# Sequence changes in a nanobody directed at an Aquimarina matrixin

A helical tyrosine, met by both the backbone and the side chains of the binder, marked the modelled site on the target, a matrixin family metalloprotease from Aquimarina. The binder was a nanobody (VHH) of 114 residues. All structures, and all gains, losses and neutral effects, were estimated by computation rather than measured.

Target sequence: MKKLLLIISILSFLSCSSEEDHSPENIMDMIFVENPERTVKVNIIYVESQDSSDKSSYNLDEKEFINYLNGYYFHRLGIGLEIDESKKLINDELYDLTDNQGSEPSTFFTQSQETYDKDKINIYIIKRSNIRGIAGMGRSQRVLLTDEHLFTSTSPHEIGHALGLFHTHETGNIMSTEEKALRQSFNKEQEEKIKKRIDQINLGS

Starting nanobody: QVQLQESGGGLVQAGGSLRLSCAASGSLSRFNRVGWYRQAPGKQREFVAISIGEGSFYAGSVKGRFTISRDNAKNTVYLQMNSLEPEDTAVYYCNVQDREGEYWGQGTQVTVSA

Predicted structure:
Amino acid sequence: MKKLLLIISILSFLSCSSEEDHSPENIMDMIFVENPERTVKVNIIYVESQDSSDKSSYNLDEKEFINYLNGYYFHRLGIGLEIDESKKLINDELYDLTDNQGSEPSTFFTQSQETYDKDKINIYIIKRSNIRGIAGMGRSQRVLLTDEHLFTSTSPHEIGHALGLFHTHETGNIMSTEEKALRQSFNKEQEEKIKKRIDQINLGS
Amino acid sequence: QVQLQESGGGLVQAGGSLRLSCAASGSLSRFNRVGWYRQAPGKQREFVAISIGEGSFYAGSVKGRFTISRDNAKNTVYLQMNSLEPEDTAVYYCNVQDREGEYWGQGTQVTVSA
């Protein structure tokens, strides 16, 4: 494990800026904060089929995943995600989730109740890539992600939904409905809403 | 419209190494995320590695053995695969994302014999 402490000296000589000549369009920096002002616990729930002979494991390195989320999206807000428990949920209906023309959220909420923890963000991972119409879902502290979309902008997007954020049209915003590949950051209003929600979650625990 | 072409696959003995290449039509520097996925017969496609800005992230089964890199001047993404195991046998796919969408290559076969 390596913590990357970036001490960024703000060089004031915004001197005429040869950096502007090099217009980097999609630069993402990792930022880690030693003691984030706020933390929230996360459970990872791996959805499995009852045919357990097929669980070649989920191939996720959870430390990589949490470092990805914190390093690009959450530590810069003063928010730290911390994995608390990793669990399995054996549920064929959720494991085989397909595009059902809008019924997928109802299936997710019904089938996740057994493992839902109201004091945490609950991240459910399903393995089937054939649900391409659904890269993820988020609402009410529940996040569903397909295995192949874990290290995409889908993950922070659905966490934003799970923490009460709605879509926006702001280019570059994590919650944008436009240009998903340009999603990089939350704005200040969203940051405040996330922090308020995290405070509510922590008070109820 | 972006086109991706993987190369460098083949048959290799366990313990060996391969380097996969993915050539992109157009400037690679415009892609926020570039990555590698793989799919073994009868299994779901799974994440292998991704490069985002200066960061790189790996699936647990390949961390320490595989290295993703990119050369923007050559518009090419690489996957260096060391200490190969039979379980690494799969079709490997290059993936990139830009502001207009997500793009996949046709895949290159890697076969690791015992």
């Amino acid at each position: 494990m390596k913590k990357l402490l970036l001490i960024i000296s703000i060089l004031s000589f915004l001197s005429c800026s040869s950096e502007e000549d090099h217009s980097p369009e999609n630069i993402m920096d990792m930022i880690f904060v030693e003691n984030p002002e706020r933390t929230v616990k996360v459970n990872i729930i791996y959805v499995e089929s009852q045919d357990s002979s097929d669980k070649s494991s989920y191939n996720l390195d959870e430390k990589e995943f949490i470092n990805y989320l914190n390093g690009y999206y959450f530590h810069r807000l003063g928010i730290g995600l911390e994995i608390d428990e990793s669990k399995k949920l054996i549920n064929d209906e959720l494991y085989d989730l397909t595009d059902n023309q809008g019924s997928e959220p109802s299936t997710f909420f019904t089938q996740s109740q057994e493992t839902y923890d109201k004091d945490k963000i609950n991240i459910y991972i399903i393995k089937r890539s054939n649900i391409r119409g659904i890269a993820g879902m988020g609402r009410s502290q529940r996040v569903l992600l397909t295995d192949e979309h874990l290290f995409t902008s889908t993950s922070p997007h659905e966490i934003g939904h799970a923490l009460g954020l709605f879509h926006t049209h702001e280019t570059g915003n994590i919650m944008s409905t436009e240009e998903k590949a340009l999603r990089q950051s939350f704005n200040k209003e969203q940051e405040e809403k996330i922090k308020k929600r995290i405070d509510q979650i922590n008070l109820g625990s | 419209q972006v086109q991706l072409q993987e190369s460098g696959g083949g048959l290799v003995q366990a313990g060996g190494s391969l380097r996969l290449s993915c050539a992109a039509s157009g400037s690679l520097s415009r892609f926020n995320r570039v990555g590698w996925y793989r799919q073994a017969p009868g299994k779901q496609r799974e994440f292998v590695a991704i490069s985002i800005g200066e960061g790189s992230f790996y699936a647990g089964s390949v961390k320490g053995r595989f290295t993703i890199s990119r050369d923007n001047a050559k518009n090419t993404v690489y996957l260096q695969m060391n200490s190969l195991e039979p379980e690494d046998t799969a079709v490997y796919y290059c993936n990139v994302q830009d502001r207009e969408g997500e793009y996949w290559g046709q895949g290159t076969q890697v076969t690791v014999s015992a």

Residues are numbered sequentially along each chain, without an antibody scheme. The tyrosine, Tyr72, formed an aromatic patch with target Tyr68, Tyr73 and Phe151, which the nanobody covered with Arg33 of CDR1, framework Phe47, and Ile50, Ile52, Gly55 and Phe57 of CDR2. Other framework residues met polar and charged parts of the target. Each mutant was made from, and compared with, the best design up to that point, called the template.

(1) Consider Ile52Lys, which greatly worsened predicted binding. Ile52 in CDR2 had rested against target Tyr68 and Tyr72, with a backbone hydrogen bond to the latter, whereas the mutant could not be placed reliably on the target. In this background, a compact hydrophobic side chain may have been needed to seat the loop against the two rings. The starting design remained the template.

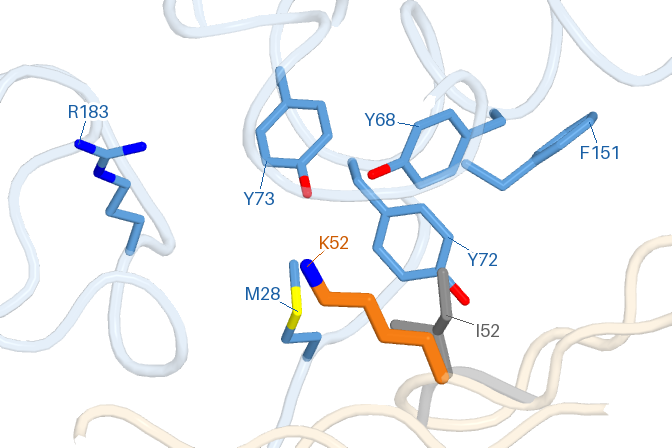
Ile52Lys overlaid on the template's pose, with the old side chain gray, the new one orange, and target residues including Tyr68, Tyr72 and Tyr73 blue. Only one of the repeated predictions is pictured each time, with dashes for its possible hydrogen bonds; the discussion ignores those that don't recur across predictions.

(2) The Glu100Asn mutant showed better predicted binding. Neither side chain at this CDR3 position made a persistent contact with the target, and elsewhere binder Asn32 lost its packing against target Asn26. The contacts did not explain the gain, although removing a negative charge could suit a site with several acidic residues. The mutant became the template.

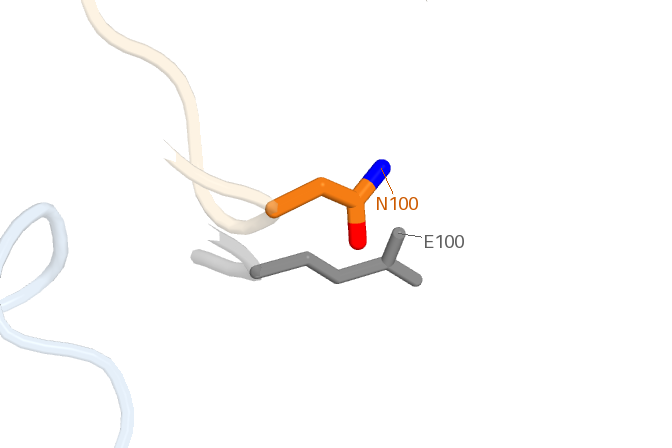
Glu100Asn, with no target residue near enough to be drawn.

(3) For Ile52Lys, now made alongside Asn100, computed affinity was far lower than the template's. The CDR2 isoleucine that lay against target Tyr68 and Tyr72 was again removed, and again no dependable binding geometry emerged. Asn100 evidently did not suffice to accommodate the lysine, and the change was discarded.

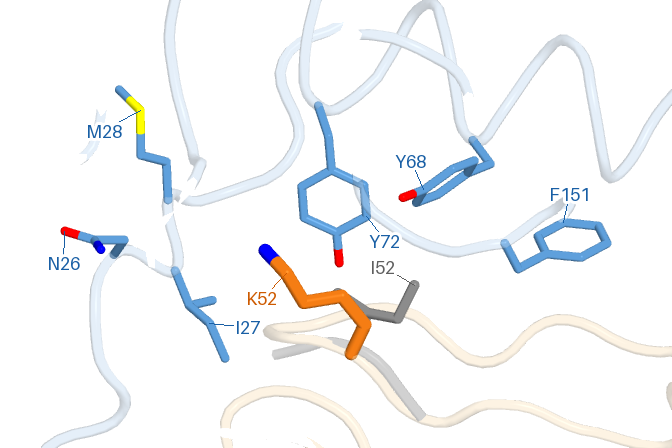
Ile52Lys superimposed on the template's pose, near target Ile27, Met28, Tyr68 and Tyr72.

(4) Consider Asn32Met + Gly55Ile, which sharply weakened modelled binding. In CDR1, Asn32 had contacted target Ile27 and hydrogen-bonded to the backbone of target Ala181, while in CDR2 the Gly55 backbone had bonded to target Tyr72. With both replaced by larger hydrophobic residues, the nanobody's position became uncertain. This mutant alone could not show which change was responsible, and neither was kept.

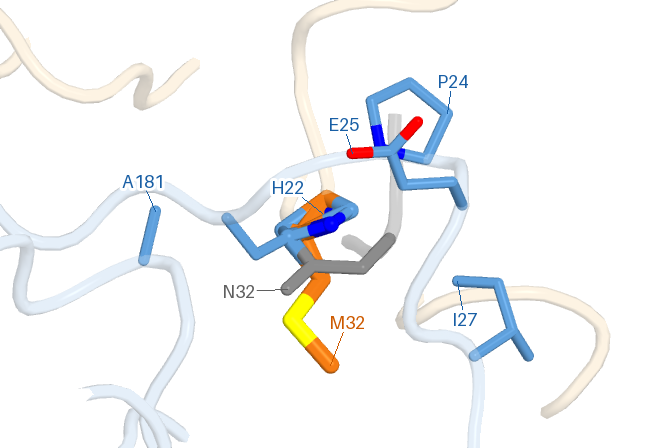
Asn32Met, shown with target Pro24, Glu25, Ile27 and Ala181.

(5) The Asn32Val + Ile50Leu mutant showed improved binding in the prediction. Val32 in CDR1 gave up the asparagine's contacts with target Ile27 and Ala181 and only grazed Gln184. Leu50 in CDR2 retained the isoleucine's packing against target Phe151 and also reached Tyr68. Nearby, binder Ile52 lost contact with target Tyr68, and binder Phe57 exchanged target Met30 for Asn67. Leucine branches farther from the backbone than isoleucine and may have fitted the aromatic patch better, but the changes were not tested separately. Both were carried forward.

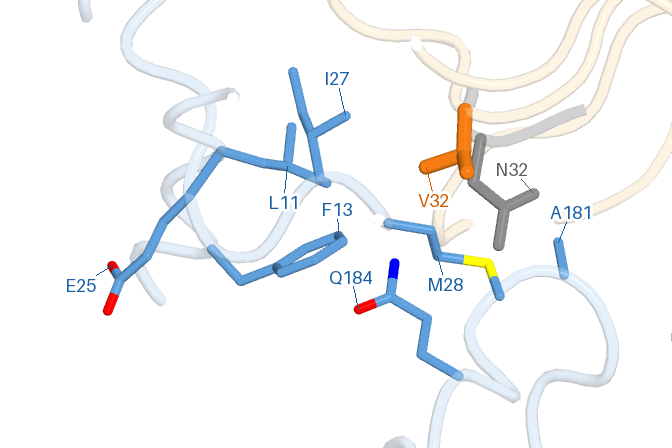
Asn32Val, shown with target Glu25, Ile27, Ala181 and Gln184.

(6) For Arg33Val, predicted affinity fell far below that of the template. Arg33 in CDR1 had hydrogen-bonded to target Tyr68, Tyr73 and the backbone of Phe151, and had lain against Tyr68 and Thr152. The mutant gave no trustworthy model of the complex. Valine has neither the reach nor the charged, hydrogen-bonding tip of arginine, and either deficit could have mattered. Arg33 was retained.

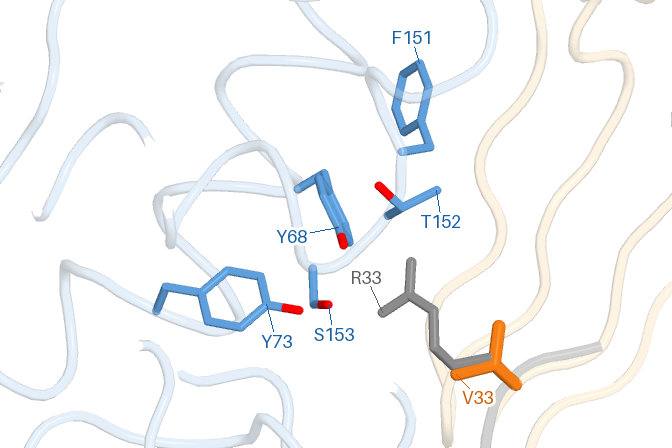
Arg33Val overlaid on the template's pose, among target Tyr68, Tyr73, Phe151 and Thr152.

(7) Consider Phe57Tyr, which made computed binding much worse. Phe57 in CDR2 had been surrounded by target Glu64, Asn67, Tyr68, Tyr72 and Phe151, but the tyrosine mutant found no well-defined place on the target. The only addition was a hydroxyl group, which suggested that this pocket lacked either room for it or a partner to compensate for its burial. The template stayed as it was.

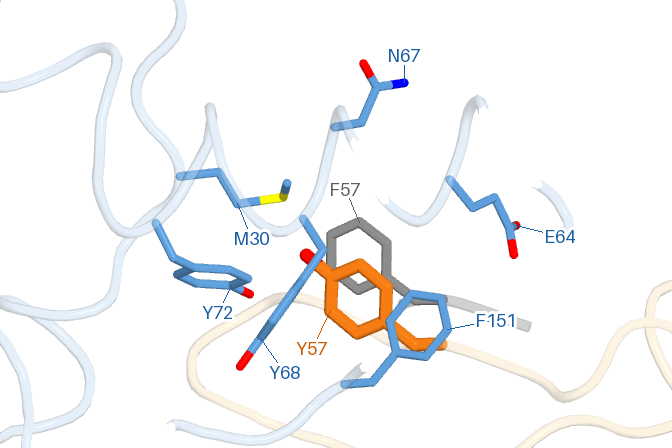
Phe57Tyr, shown with target Glu64, Asn67, Tyr68, Tyr72 and Phe151.

(8) The Ile52Phe + Glu54Tyr mutant showed far poorer predicted binding. Both CDR2 positions had faced target Tyr72, with Ile52 providing packing and a backbone hydrogen bond and Glu54 only a glancing contact. No reliable interface was obtained afterward. Two new aromatic rings may have crowded the loop, although their individual effects were unknown. Both changes were dropped.

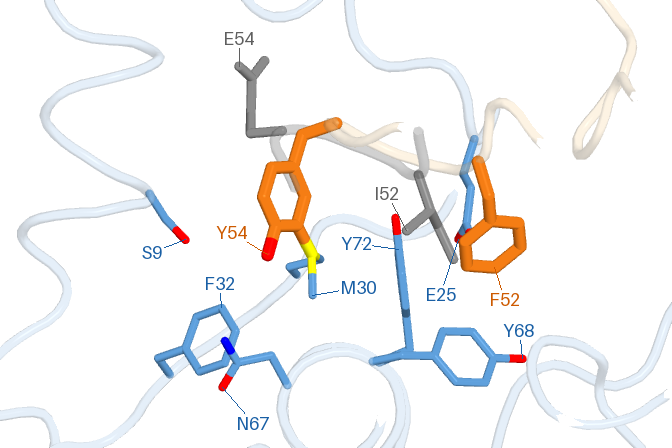
Ile52Phe + Glu54Tyr, shown with target Met30, Asn67, Tyr68 and Tyr72.

(9) For Ser29Ala, expected affinity was similar to the template's. Ser29 in CDR1 had brushed target His22 and Pro24, and the alanine kept only a faint contact with Pro24. The serine hydroxyl appeared to contribute little at this edge of the interface. The change was not adopted.

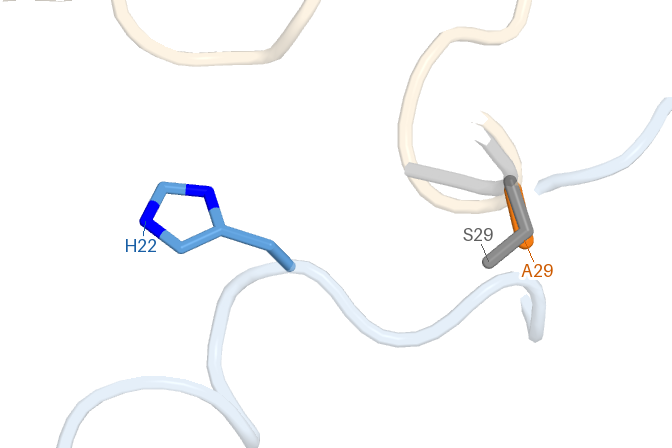
Ser29Ala, shown with target His22.

(10) Consider Gly55Ile on its own, which severely reduced predicted binding. The backbone of this CDR2 glycine had hydrogen-bonded to target Tyr72, and the mutant had no convincing bound arrangement. Glycine permits close approaches and backbone angles that are difficult for a branched residue, so isoleucine probably obstructed or distorted the loop. This change could also have accounted for mutant 4, leaving the effect of Met32 unresolved. Gly55 was kept.

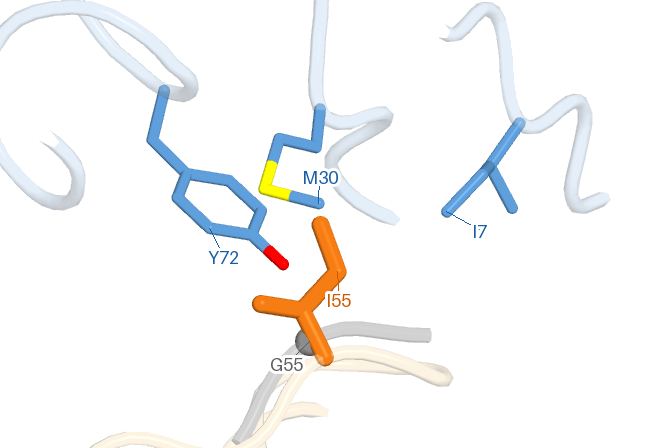
Gly55Ile superimposed on the template's pose, near target Ile7, Met30 and Tyr72.

(11) The Arg33Glu + Gly55Lys mutant showed much weaker modelled binding. It shortened and reversed the charge of the CDR1 side chain that had engaged target Tyr68, Tyr73, Phe151 and Thr152, and it added a long side chain where the CDR2 backbone met target Tyr72. The resulting complex was too uncertain for new contacts to be assigned. Both positions had been sensitive to single changes, so either could have been responsible. The template was unchanged.

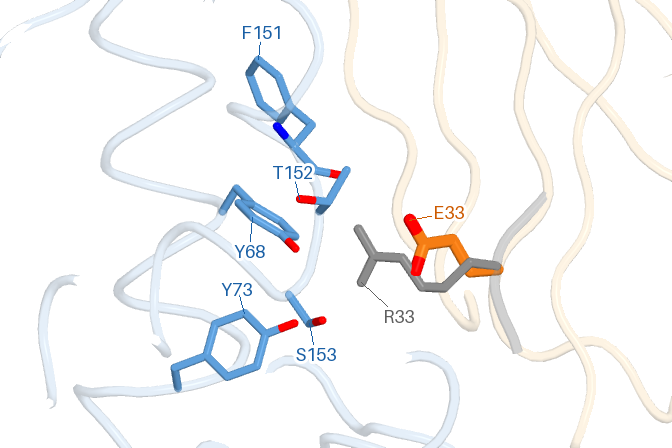
Arg33Glu overlaid on the template's pose, among target Tyr68, Tyr73, Phe151 and Thr152.

(12) For Phe57Tyr + Arg99Thr, computed affinity relative to the template was far lower. Binder Phe57 had occupied the pocket beside target Tyr68, Tyr72 and Phe151, and Arg99 in CDR3 had leaned on target Leu182. The mutant could not be positioned with any certainty. Because Phe57Tyr had behaved this way alone, the result showed only that Thr99 did not rescue it. Neither change was retained.

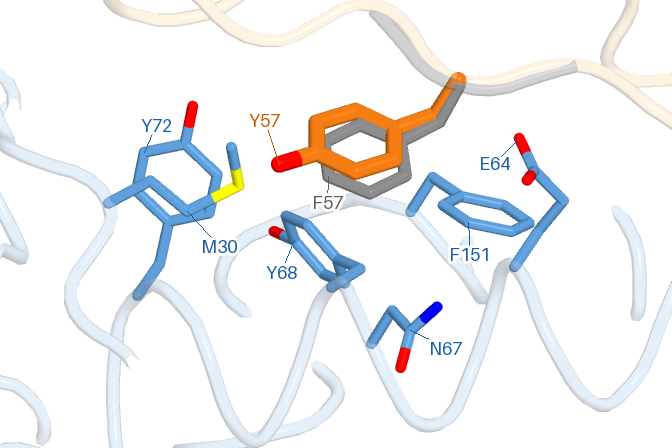
Phe57Tyr superimposed on the template's pose, with target Met30, Glu64, Asn67, Tyr68, Tyr72 and Phe151.

(13) Consider Ile52Lys + Gln97Glu, which improved predicted binding. Lys52 in CDR2 preserved the packing and backbone hydrogen bond with target Tyr72 and extended to target Ile27. In CDR3, Glu97 settled against target Ala181, which the glutamine had scarcely reached, and binder Val32 also gained contact with Ala181. Binder Arg33, however, lost its hydrogen bonds to target Tyr68, Tyr73 and Phe151. The hydrocarbon stem of lysine can pack against a ring, but this alone did not explain the contrast with mutants 1 and 3. The difference could have come from Glu97, from the Val32 and Leu50 acquired since, or from their combination. Both changes entered the template.

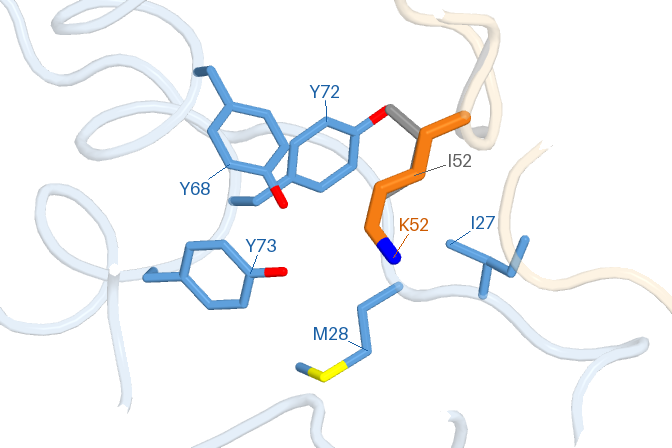
Ile52Lys, shown with target Ile27, Met28, Tyr68, Tyr72 and Tyr73.

(14) The Glu54Arg + Phe57Arg mutant showed a large loss of predicted binding. In CDR2, Glu54 had been close to the similarly charged target Asp29, and Phe57 had contacted target Met30, Asn67, Tyr68, Tyr72 and Phe151. No credible binding mode remained. Arg54 might have relieved a repulsion, so placing a charge in the largely aromatic pocket at position 57 seemed the likelier cause, although neither change was isolated. Both were rejected.

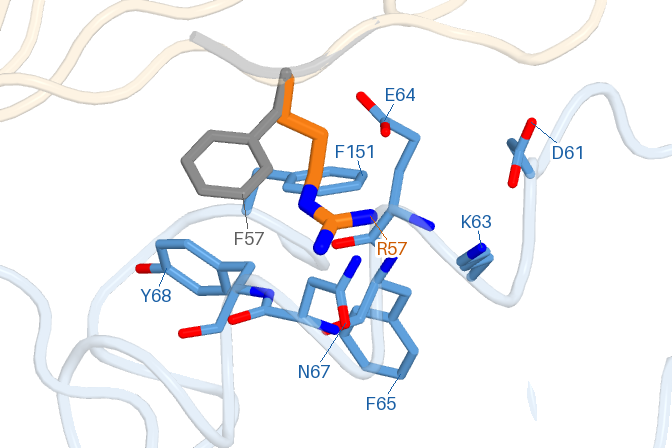
Phe57Arg overlaid on the template's pose, near target Glu64, Asn67, Tyr68 and Phe151.

(15) For Arg30Leu + Lys52Val, expected affinity was much lower than the template's. Arg30 in CDR1 had lightly touched target Pro24 and Glu25, whereas leucine made no lasting contact. Val52 in CDR2 kept the packing and backbone bond with target Tyr72 but no longer reached Ile27. The nanobody also shifted: its Val32 moved from target Ala181 to Leu182, and its Glu97 left Ala181. Binder Arg33 regained hydrogen bonds to target Tyr68 and Tyr73, which evidently did not compensate. The lost packing may have caused the decline, but it could not be assigned to one change, and neither was kept.

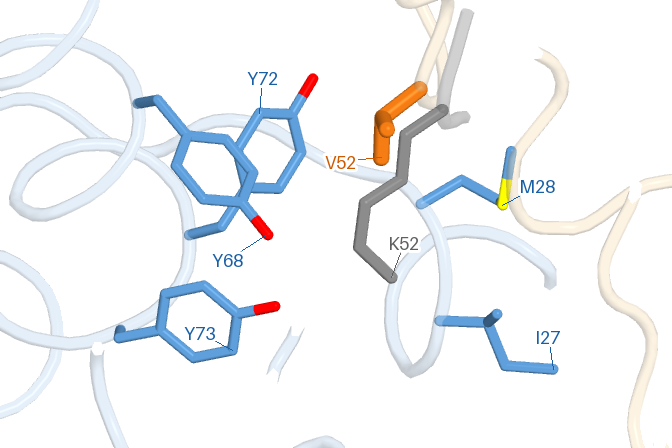
Lys52Val, shown with target Ile27, Met28, Tyr68, Tyr72 and Tyr73.

The best design overall was mutant 13, which carried Asn32Val + Ile50Leu + Ile52Lys + Gln97Glu + Glu100Asn. Its interface was modelled with confidence, and its predicted binding was far better than that of the starting nanobody.

Final nanobody: QVQLQESGGGLVQAGGSLRLSCAASGSLSRFVRVGWYRQAPGKQREFVALSKGEGSFYAGSVKGRFTISRDNAKNTVYLQMNSLEPEDTAVYYCNVEDRNGEYWGQGTQVTVSA

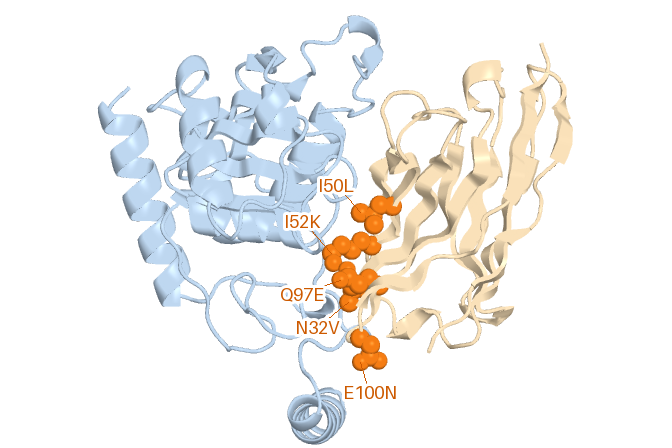
The final complex, with the target pale blue, the nanobody pale orange, and side chains that differ from the start as orange spheres.

Taken together, the predictions favored a close fit of CDR2 to target Tyr68, Tyr72 and Phe151. On the binder, this meant phenylalanine at 57, glycine at 55 and an aliphatic residue at 50, which was leucine in the best design. Position 52 supplied packing and a backbone bond to target Tyr72, through isoleucine or, when Val32, Leu50 and Glu97 were also present, through lysine. Arginine was preferred at 33, although its hydrogen bonds were not required in every design. At the margins, the favored binder placed Val32 and Glu97 against target Ala181 and carried a neutral asparagine at 100.

The framework contacts were present in both the starting and final models but were never tested. Binder Phe47 lay against target Phe151, binder Tyr37 and Arg45 engaged target Glu148, and binder Gln44 met target Lys127 and Arg128. Binder Gly60 and Ser61 hydrogen-bonded to target Asn59, and binder Lys63 formed salt bridges with target Asp61 and Glu64.

The predictions disfavored an added hydroxyl at binder position 57, a bulky residue at 55 and a short hydrophobic one at 33. On the weaker evidence of paired changes, they also disfavored a charge at 57, an acid at 33, aromatic rings at both 52 and 54, and Leu30 together with Val52.